# Nanobody mutants against bacterial shikimate kinase

Target, shikimate kinase: MTDPILSLKERLSGRSIYLIGMMGSGKTSTGRPLAKRLGYGFVDADAVIEQVAGCTIPEIFERDGEAGFRSIESQVLNAISQRHSLVVATGGGVVTKPENWGQLHSGIVVWLDVNRAQLIERLRDDSTQRPLLQQPNPEAALDTLLQERRPLYGEADLTVVIKDESPDAVADGILQLLPTLIKDPTEQRER

Starting nanobody, numbered sequentially along the chain: QVQLQESGGGLEQAGDSLRLSCAASGLTSSSDNNGWFRQAPGKEREFVAYIGGYVEILYYTNSVKGRFTISRDNAKNTVYLQMNSLKPEDTAVYYCARTRYIRNPRNPNEYDYWGQGTQVTVSS

Predicted starting complex, target first:
Amino acid sequence: MTDPILSLKERLSGRSIYLIGMMGSGKTSTGRPLAKRLGYGFVDADAVIEQVAGCTIPEIFERDGEAGFRSIESQVLNAISQRHSLVVATGGGVVTKPENWGQLHSGIVVWLDVNRAQLIERLRDDSTQRPLLQQPNPEAALDTLLQERRPLYGEADLTVVIKDESPDAVADGILQLLPTLIKDPTEQRER
Amino acid sequence: QVQLQESGGGLEQAGDSLRLSCAASGLTSSSDNNGWFRQAPGKEREFVAYIGGYVEILYYTNSVKGRFTISRDNAKNTVYLQMNSLKPEDTAVYYCARTRYIRNPRNPNEYDYWGQGTQVTVSS
């Protein structure tokens, strides 16, 4: 029996896939087709945060500041990590709190790496919905965040360098390489 | 019909940086799969880093994450390994490898073409 997707699902044993990366990296647009291909559920962690808080993320920032947002973010991530068989689109700053990595490591972490020029282009239409970019020079703010976060994103299990590929192509590429991260049940390996 | 040539190896001190190059010639594709492997004396060849595919995916062994960066320049048909914060444990002959189709980038038997190797020596 050699259905590649069925074999992959068995080897995953319900482990979730966490997509990390800067705002604008396509975590949702890639995450939905990836989940569909795996037969997994899809979760947007930022949407769950808004559901739990009863308000939008900008309103959380205004009311409670970044620290308040990060606290809710960590609680939501912890709840998500206790479920299984999900593709999770995470917020761009989830990697900045060390305790979140314990939950991320419960699954497989994939970094969607989009270069600066593409991030600026993708965020041009949406920057007003991003509290950390609401300042006089949004590009400088993005540069600061990117510089701070790239070392953290680099802790991912896989990195996908996205240029102009469609979300479907990106999902296919991730699926092709996921088996690399999983011991074959018939193999014994020591690191 | 592919030939690979590594260059850039040498003797370094711990904490130093070194950049390896792997120039390819022959019938190659920009979506080929490329890997770096290394072999220390008396040890088996071990996987270091991977870059490849139509959608460019990078993957590293855990001991080099954050210190090594794999990249490629398709115009020059060259793959690079930037090695920062070198440690004595990085001492090995480094081999580049290339293949059109791959299932497991860590498995050296899946690569069709290999370079001759370049020595990297890191003293403490």
């Amino acid at each position: 029996m050699t259905d590649p997707i069925l074999s992959l699902k068995e080897r995953l044993s319900g482990r979730s896939i966490y997509l990390i990366g800067m705002m604008g990296s396509g975590k949702t647009s890639t995450g939905r087709p990836l989940a569909k291909r795996l037969g997994y559920g899809f979760v947007d962690a930022d949407a769950v945060i808004e559901q739990v808080a009863g308000c939008t993320i900008p309103e959380i920032f205004e009311r409670d500041g970044e620290a308040g947002f990060r606290s809710i973010e960590s609680q939501v991530l912890n709840a998500i990590s206790q479920r299984h068989s999900l593709v999770v689109a995470t917020g761009g700053g989830v990697v900045t709190k060390p305790e979140n990595w314990g939950q991320l490591h419960s699954g497989i972490v994939v970094w969607l790496d989009v270069n600066r020029a593409q991030l600026i282009e993708r965020l041009r239409d949406d920057s007003t919905q991003r509290p950390l970019l609401q300042q006089p020079n949004p590009e400088a703010a993005l540069d600061t965040l990117l510089q701070e976060r790239r070392p953290l994103y680099g802790e991912a299990d896989l990195t996908v360098v996205i240029k102009d590929e469609s979300p479907d192509a990106v999902a296919d590429g991730i699926l092709q390489l996921l088996p690399t991260l999983i011991k074959d049940p018939t193999e014994q390996r020591e690191r | 019909q592919v030939q690979l040539q590594e260059s850039g190896g040498g003797l370094e001190q711990a904490g130093d940086s070194l950049r390896l190059s792997c120039a390819a010639s022959g019938l190659t594709s920009s979506s080929d799969n490329n890997g770096w492997f290394r072999q220390a004396p008396g040890k088996e060849r071990e996987f270091v880093a991977y870059i490849g595919g139509y959608v460019e995916i990078l993957y590293y062994t855990n001991s080099v994450k954050g210190r090594f960066t794999i990249s490629r320049d398709n115009a020059k048909n060259t793959v690079y390994l930037q090695m920062n914060s070198l440690k004595p444990e990085d001492t090995a002959v480094y081999y580049c490898a290339r293949t059109r189709y791959i299932r497991n980038p860590r498995n050296p038997n899946e690569y069709d073409y290999w370079g001759q190797g370049t020595q990297v020596t890191v003293s403490s």

All structures and binding changes here are computed predictions, not experimental observations.

## Y50N

Y50, in the nanobody's CDR2, rests against the target's helical L177. With asparagine there, predicted binding is far weaker, and the starting design remains the template. The model cannot place the mutant reliably, probably because a short polar amide cannot cover a leucine as an aromatic ring does.

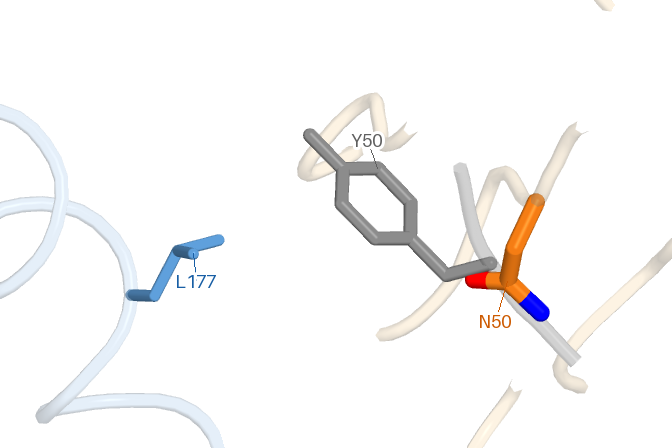
Y50N beside target L177, with the old side chain gray, the new one orange and target residues blue. Here and below, any dashes link polar atoms that lie close in one sampled model; the text goes by what most predictions agree on, which may be fewer bonds.

## P105V

P105, in CDR3, touches target L177 and T180. The mutant ranks higher and becomes the template. V105 stays against T180, so added contacts don't explain the gain; releasing proline's backbone constraint may help the loop settle.

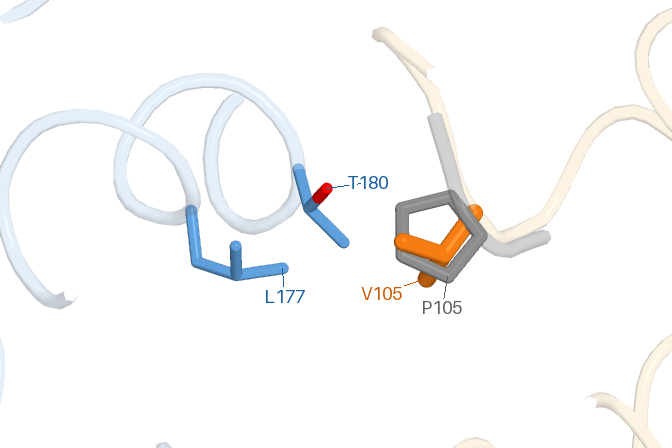
P105V with target L177 and T180.

## V55Y

V55 of CDR2 nestles among target E165, A169 and V170. Tyrosine makes a much poorer predicted binder, with no dependable docking. The site seems closely fitted to valine, leaving little room for a ring.

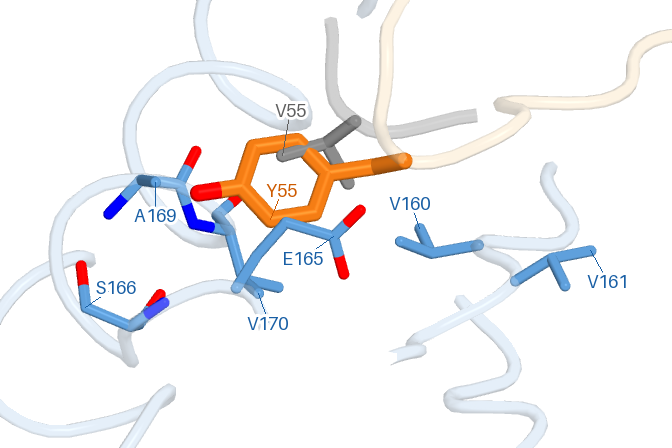
V55Y overlaid on the earlier pose, near target E165, A169 and V170.

## I57N

I57 of CDR2 lies between the target's strand residue V160 and helix residues G173 and L177. This change is predicted to be very harmful. No trustworthy complex emerges, likely because an amide in this greasy groove gives up water without finding hydrogen-bond partners.

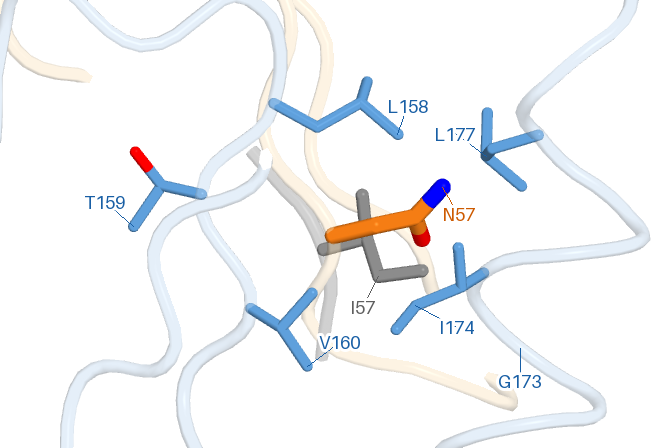
I57N overlaid on the earlier pose, near target V160, G173 and L177.

## L58I, Y59T and N109Y

In CDR2, L58 forms a backbone hydrogen bond with target T159 and leans on T159 and V161, while Y59 covers target L158, T180 and L181. N109 of CDR3 has no lasting contact. The mutant ranks far lower.

I58 keeps only the backbone bond. T59 retains L158 and bonds to the target's D157 backbone but loses T180 and L181, and Y109 stays clear. Binder V55 also slips off E165 and V170. Lost packing plausibly outweighs the gains, which include I57 reaching target L158 and I174.

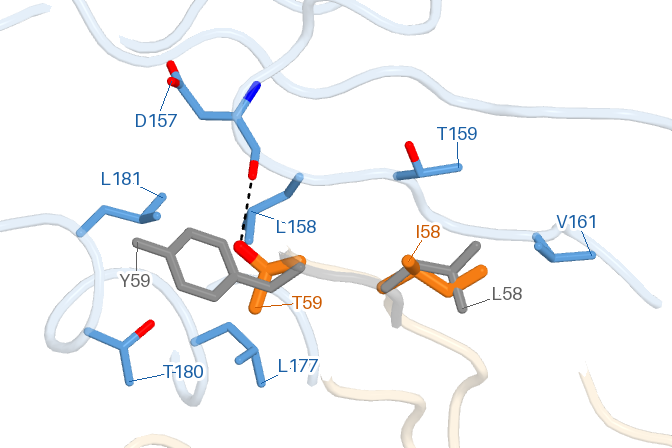
Y59T and L58I with target L158, T159, V161, T180 and L181.

## G52S, I102F and N104D

G52 in CDR2 and I102 in CDR3 make no steady contact, and N104 hydrogen-bonds to target E187. Predicted binding is stronger, so all three changes enter the template.

F102 now lies against target Q176 and L177, D104 only grazes T180, and S52 remains out of contact. Binder I57 trades L177 for L158 and I174, and binder R72 comes near the like-charged target K163. The ring's coverage of the helix is a plausible benefit, though this mutant cannot separate the changes.

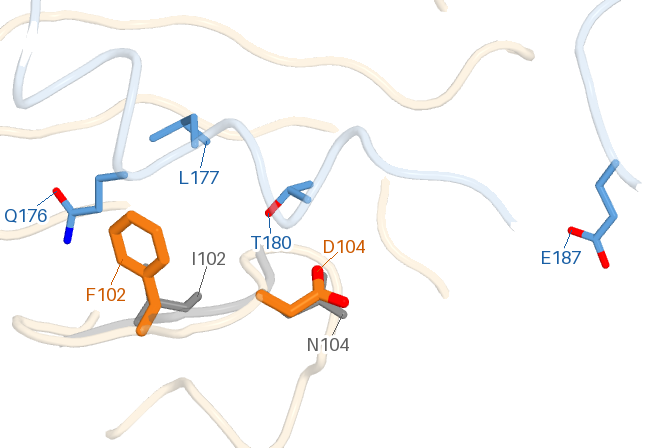
I102F and N104D with target Q176, L177, T180 and E187.

## L58F

L58 pairs with the target strand at T159, its side chain over T159 and V161. Phenylalanine ranks far lower, and its binding mode is uncertain. Hydrophobicity alone evidently isn't enough; leucine's shape may be what lets it pack while the backbones pair.

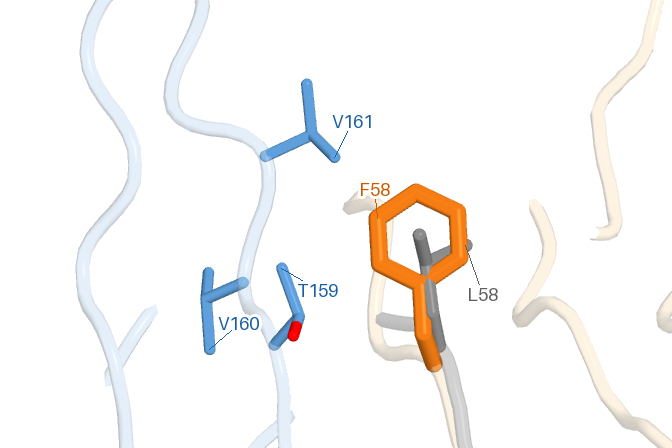
L58F overlaid on the earlier pose, along target T159, V160 and V161.

## V55P, L58I and V105Y

V55 contacts target E165, A169 and V170, L58 lines the strand, and V105 touches T180, with a backbone hydrogen bond. Together these changes are predicted to be very harmful. No reliable pose is found. Proline could distort CDR2 just before its paired stretch, but either other change could contribute.

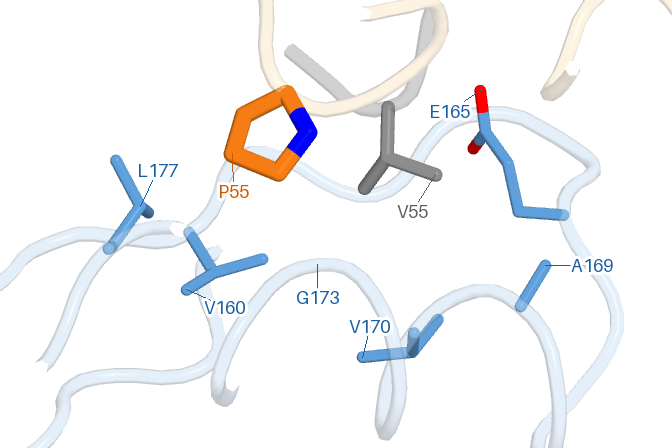
V55P near target E165, A169 and V170.

## E56Q

E56 of CDR2 packs against target V161, pairs with its backbone and forms a salt bridge to K163. Predicted binding is weaker with glutamine. Q56 keeps the backbone bond but loses the packing and the bridge. Since the two side chains are nearly the same size, the missing charge is the likely cause.

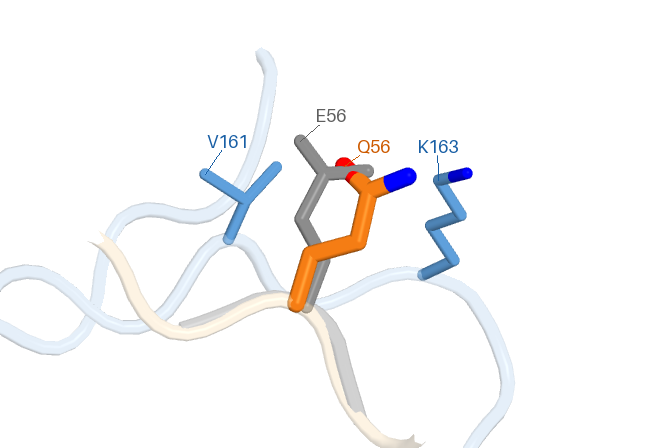
E56Q with target V161 and K163.

## Y54G, R100E, R103Y and R106S

Y54 of CDR2 touches target E165 and A169. In CDR3, R100 has no steady partner, R103 brushes target P179 and T180, and R106 rests on T180 and bonds to its backbone. This is a better predicted binder and becomes the template.

Y103 hydrogen-bonds to target R11 and lies against P179. G54 and E100 make no lasting contact, and S106 just skims T180 and K183. Tyrosine's ring and hydroxyl suit that proline and arginine, and shedding positive charge near R11 and K183 may also help, but the credit belongs to the set.

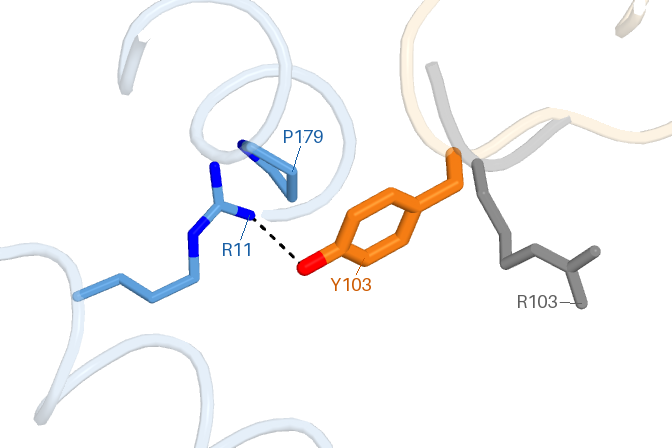
R103Y with target R11 and P179.

## S52G, F102I, Y103R and D104N

These changes restore starting residues. F102 covers target Q176 and L177, Y103 engages R11 and P179, D104 grazes T180, and S52 has no partner. The mutant ranks far lower.

I102 only brushes Q176, and R103 exchanges its predecessor's contacts for a backbone bond to T180. G52 and N104 show no contact differences, which points toward the loss of the two aromatic rings.

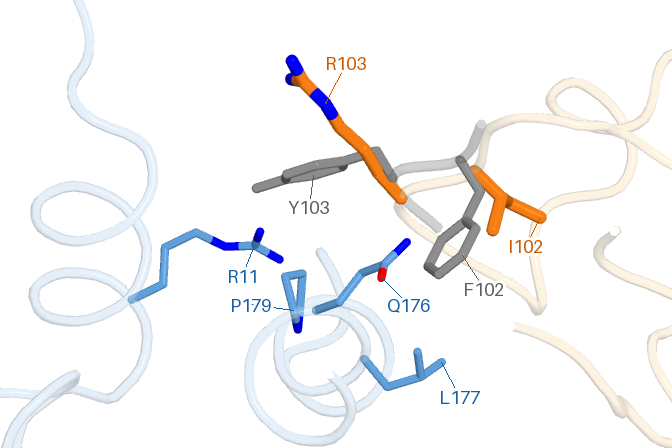
Y103R and F102I with target R11, Q176, L177 and P179.

## D104N

D104 makes only glancing contact with target T180. The change is predicted to be harmless, ranking about level, and the template keeps D104. N104 touches T180 just as lightly. Charge here seems unimportant, so this position probably did not drive the preceding drop.

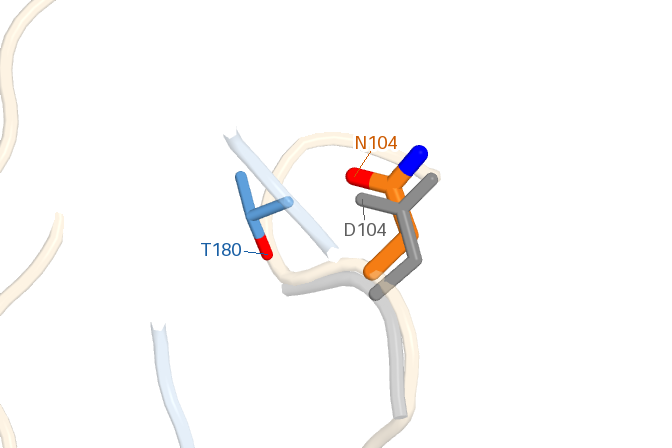
D104N beside target T180.

## G54R, Y59V and S106W

G54 has no steady contact, Y59 spans target L158, T180 and L181, and S106 skims T180 and K183. Predicted binding is weaker.

V59 only grazes target D157, L158 and L181, and R54 hardly reaches E165. W106 packs against T180, and both it and binder D104 hydrogen-bond to that residue, while V105 loses a contact with target L177. These additions apparently cannot replace tyrosine's broad coverage, though no change is isolated.

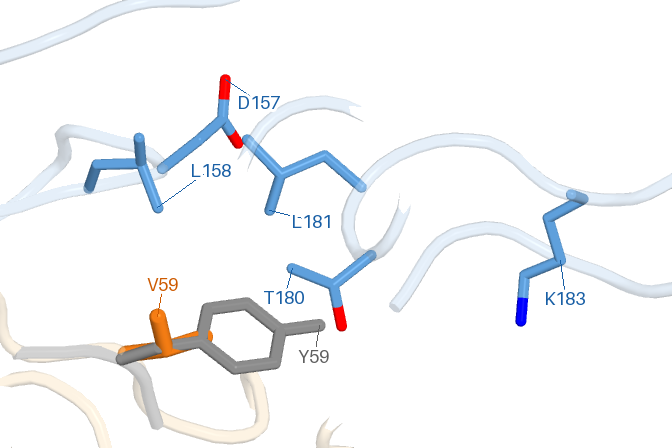
Y59V with target D157, L158, T180 and L181.

## V55Y, F102L, Y103H and S106A

V55 sits by target A169 and V170, F102 by Q176 and L177, Y103 by R11 and P179, and S106 loosely by T180. The result is a much poorer predicted binder that the model cannot dock with confidence. V55Y had this effect alone and may suffice here, so little can be learned about the CDR3 changes.

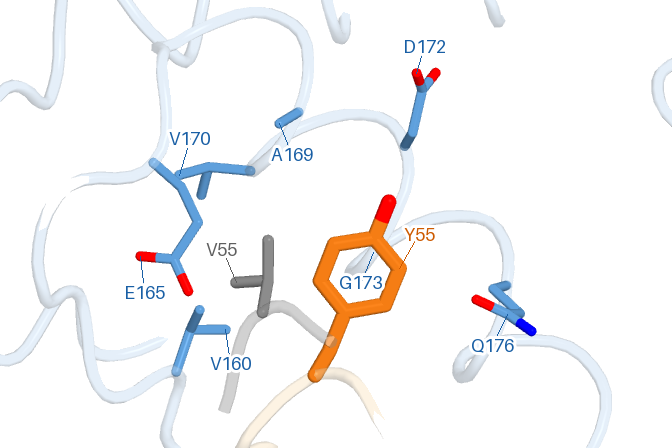
V55Y near target E165, A169 and V170.

## V55S, L58I, Y59R and F102Y

All four original side chains provide packing: V55 around target A169, L58 over T159 and V161, Y59 across L158 and L181, and F102 against Q176 and L177. The mutant ranks far lower and has no well-defined pose. Serine and arginine likely suit these largely nonpolar patches poorly, while F102Y cannot be judged separately.

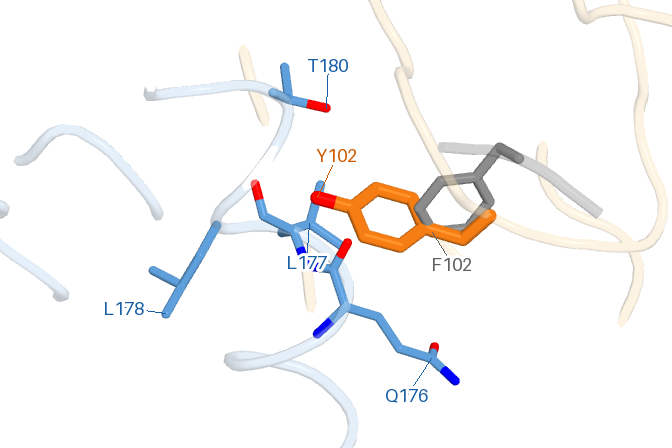
F102Y overlaid on the earlier pose, near target Q176 and L177.

## F102M

F102 lies against target Q176 and L177. Methionine is predicted to be harmful. M102 holds no steady contact, suggesting that a rigid, flat ring settles on this helix surface better than a flexible chain.

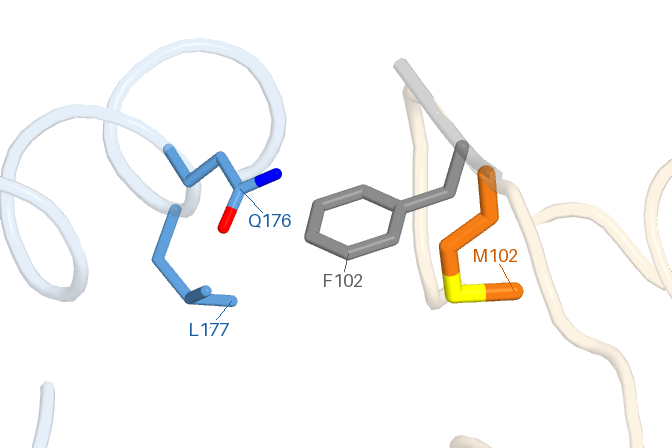
F102M with target Q176 and L177.

## I57L, Y59P and F102L

I57 fills the groove formed by target L158, V160, G173 and I174, Y59 covers L158, T180 and L181, and F102 meets Q176 and L177. Predicted binding is far weaker, with no credible placement. Two rings are gone, proline may disturb the neighboring strand pairing, and leucine may fit the groove differently; their shares are unknown.

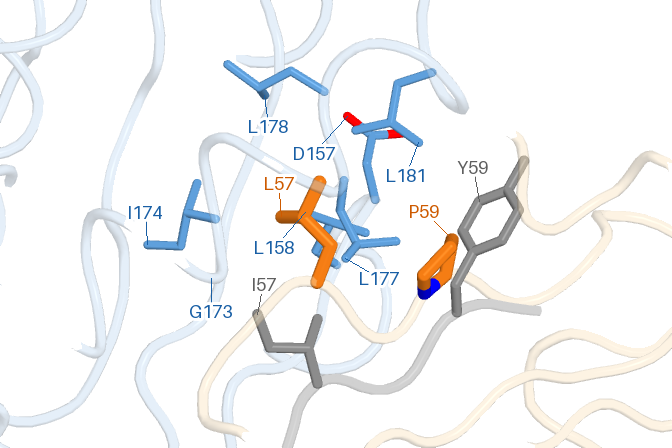
I57L and Y59P overlaid on the earlier pose, near target L158, G173, I174 and L181.

## Y50R, G54S, V55I and Y59V

Y50 touches target L177, G54 is free, V55 contacts E165, A169 and V170, and Y59 reaches L158, T180 and L181. This mutant ranks far lower, and the model finds no convincing complex. Removing both tyrosines probably strips away much hydrophobic coverage, so V55I cannot be blamed individually.

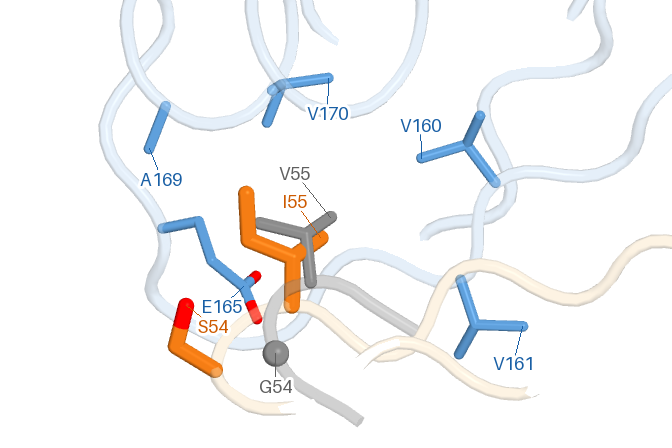
V55I and G54S near target E165, A169 and V170.

## What the target wants

The best design carries G52S, Y54G, R100E, I102F, R103Y, N104D, P105V and R106S. Its predicted binding is far stronger than the starting nanobody's, with a confidently modelled interface.

Final sequence: QVQLQESGGGLEQAGDSLRLSCAASGLTSSSDNNGWFRQAPGKEREFVAYISGGVEILYYTNSVKGRFTISRDNAKNTVYLQMNSLKPEDTAVYYCARTEYFYDVSNPNEYDYWGQGTQVTVSS

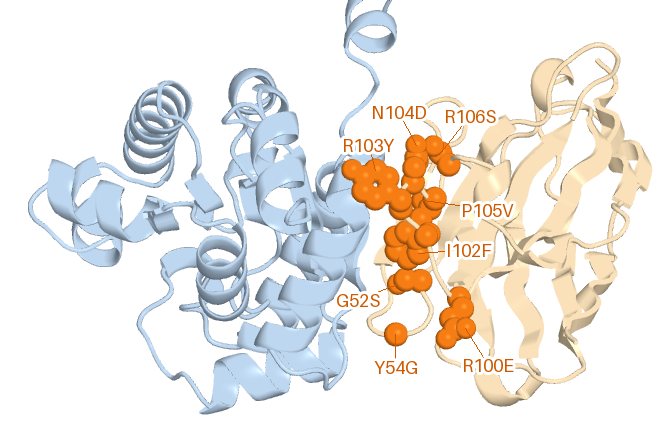
The final complex, with the target pale blue, the binder pale orange and changed side chains as orange spheres.

The predictions favor a CDR2 that pairs with the target strand, through backbone bonds from E56 to V161 and from L58 to T159. Position 56 prefers a negative charge facing target K163. Around that pairing, they favor closely fitted aliphatic side chains at V55, I57 and L58, and tyrosines at 50 and 59 over the target's leucines. Framework K65 adds a bond to the target's A156 backbone.

In CDR3, they favor phenylalanine at 102 against target Q176 and L177, and valine at 105 against L177 and T180. Tyrosine at 103, reaching R11 and P179, is also supported, though only tested alongside other changes. Position 104 accepts aspartate or asparagine.

The predictions argue against bulky rings at 55 or 58, small polar residues at 50 or 57, neutralizing 56, and methionine at 102. Every mutant that replaces Y59 also ranks lower, although each carries other changes.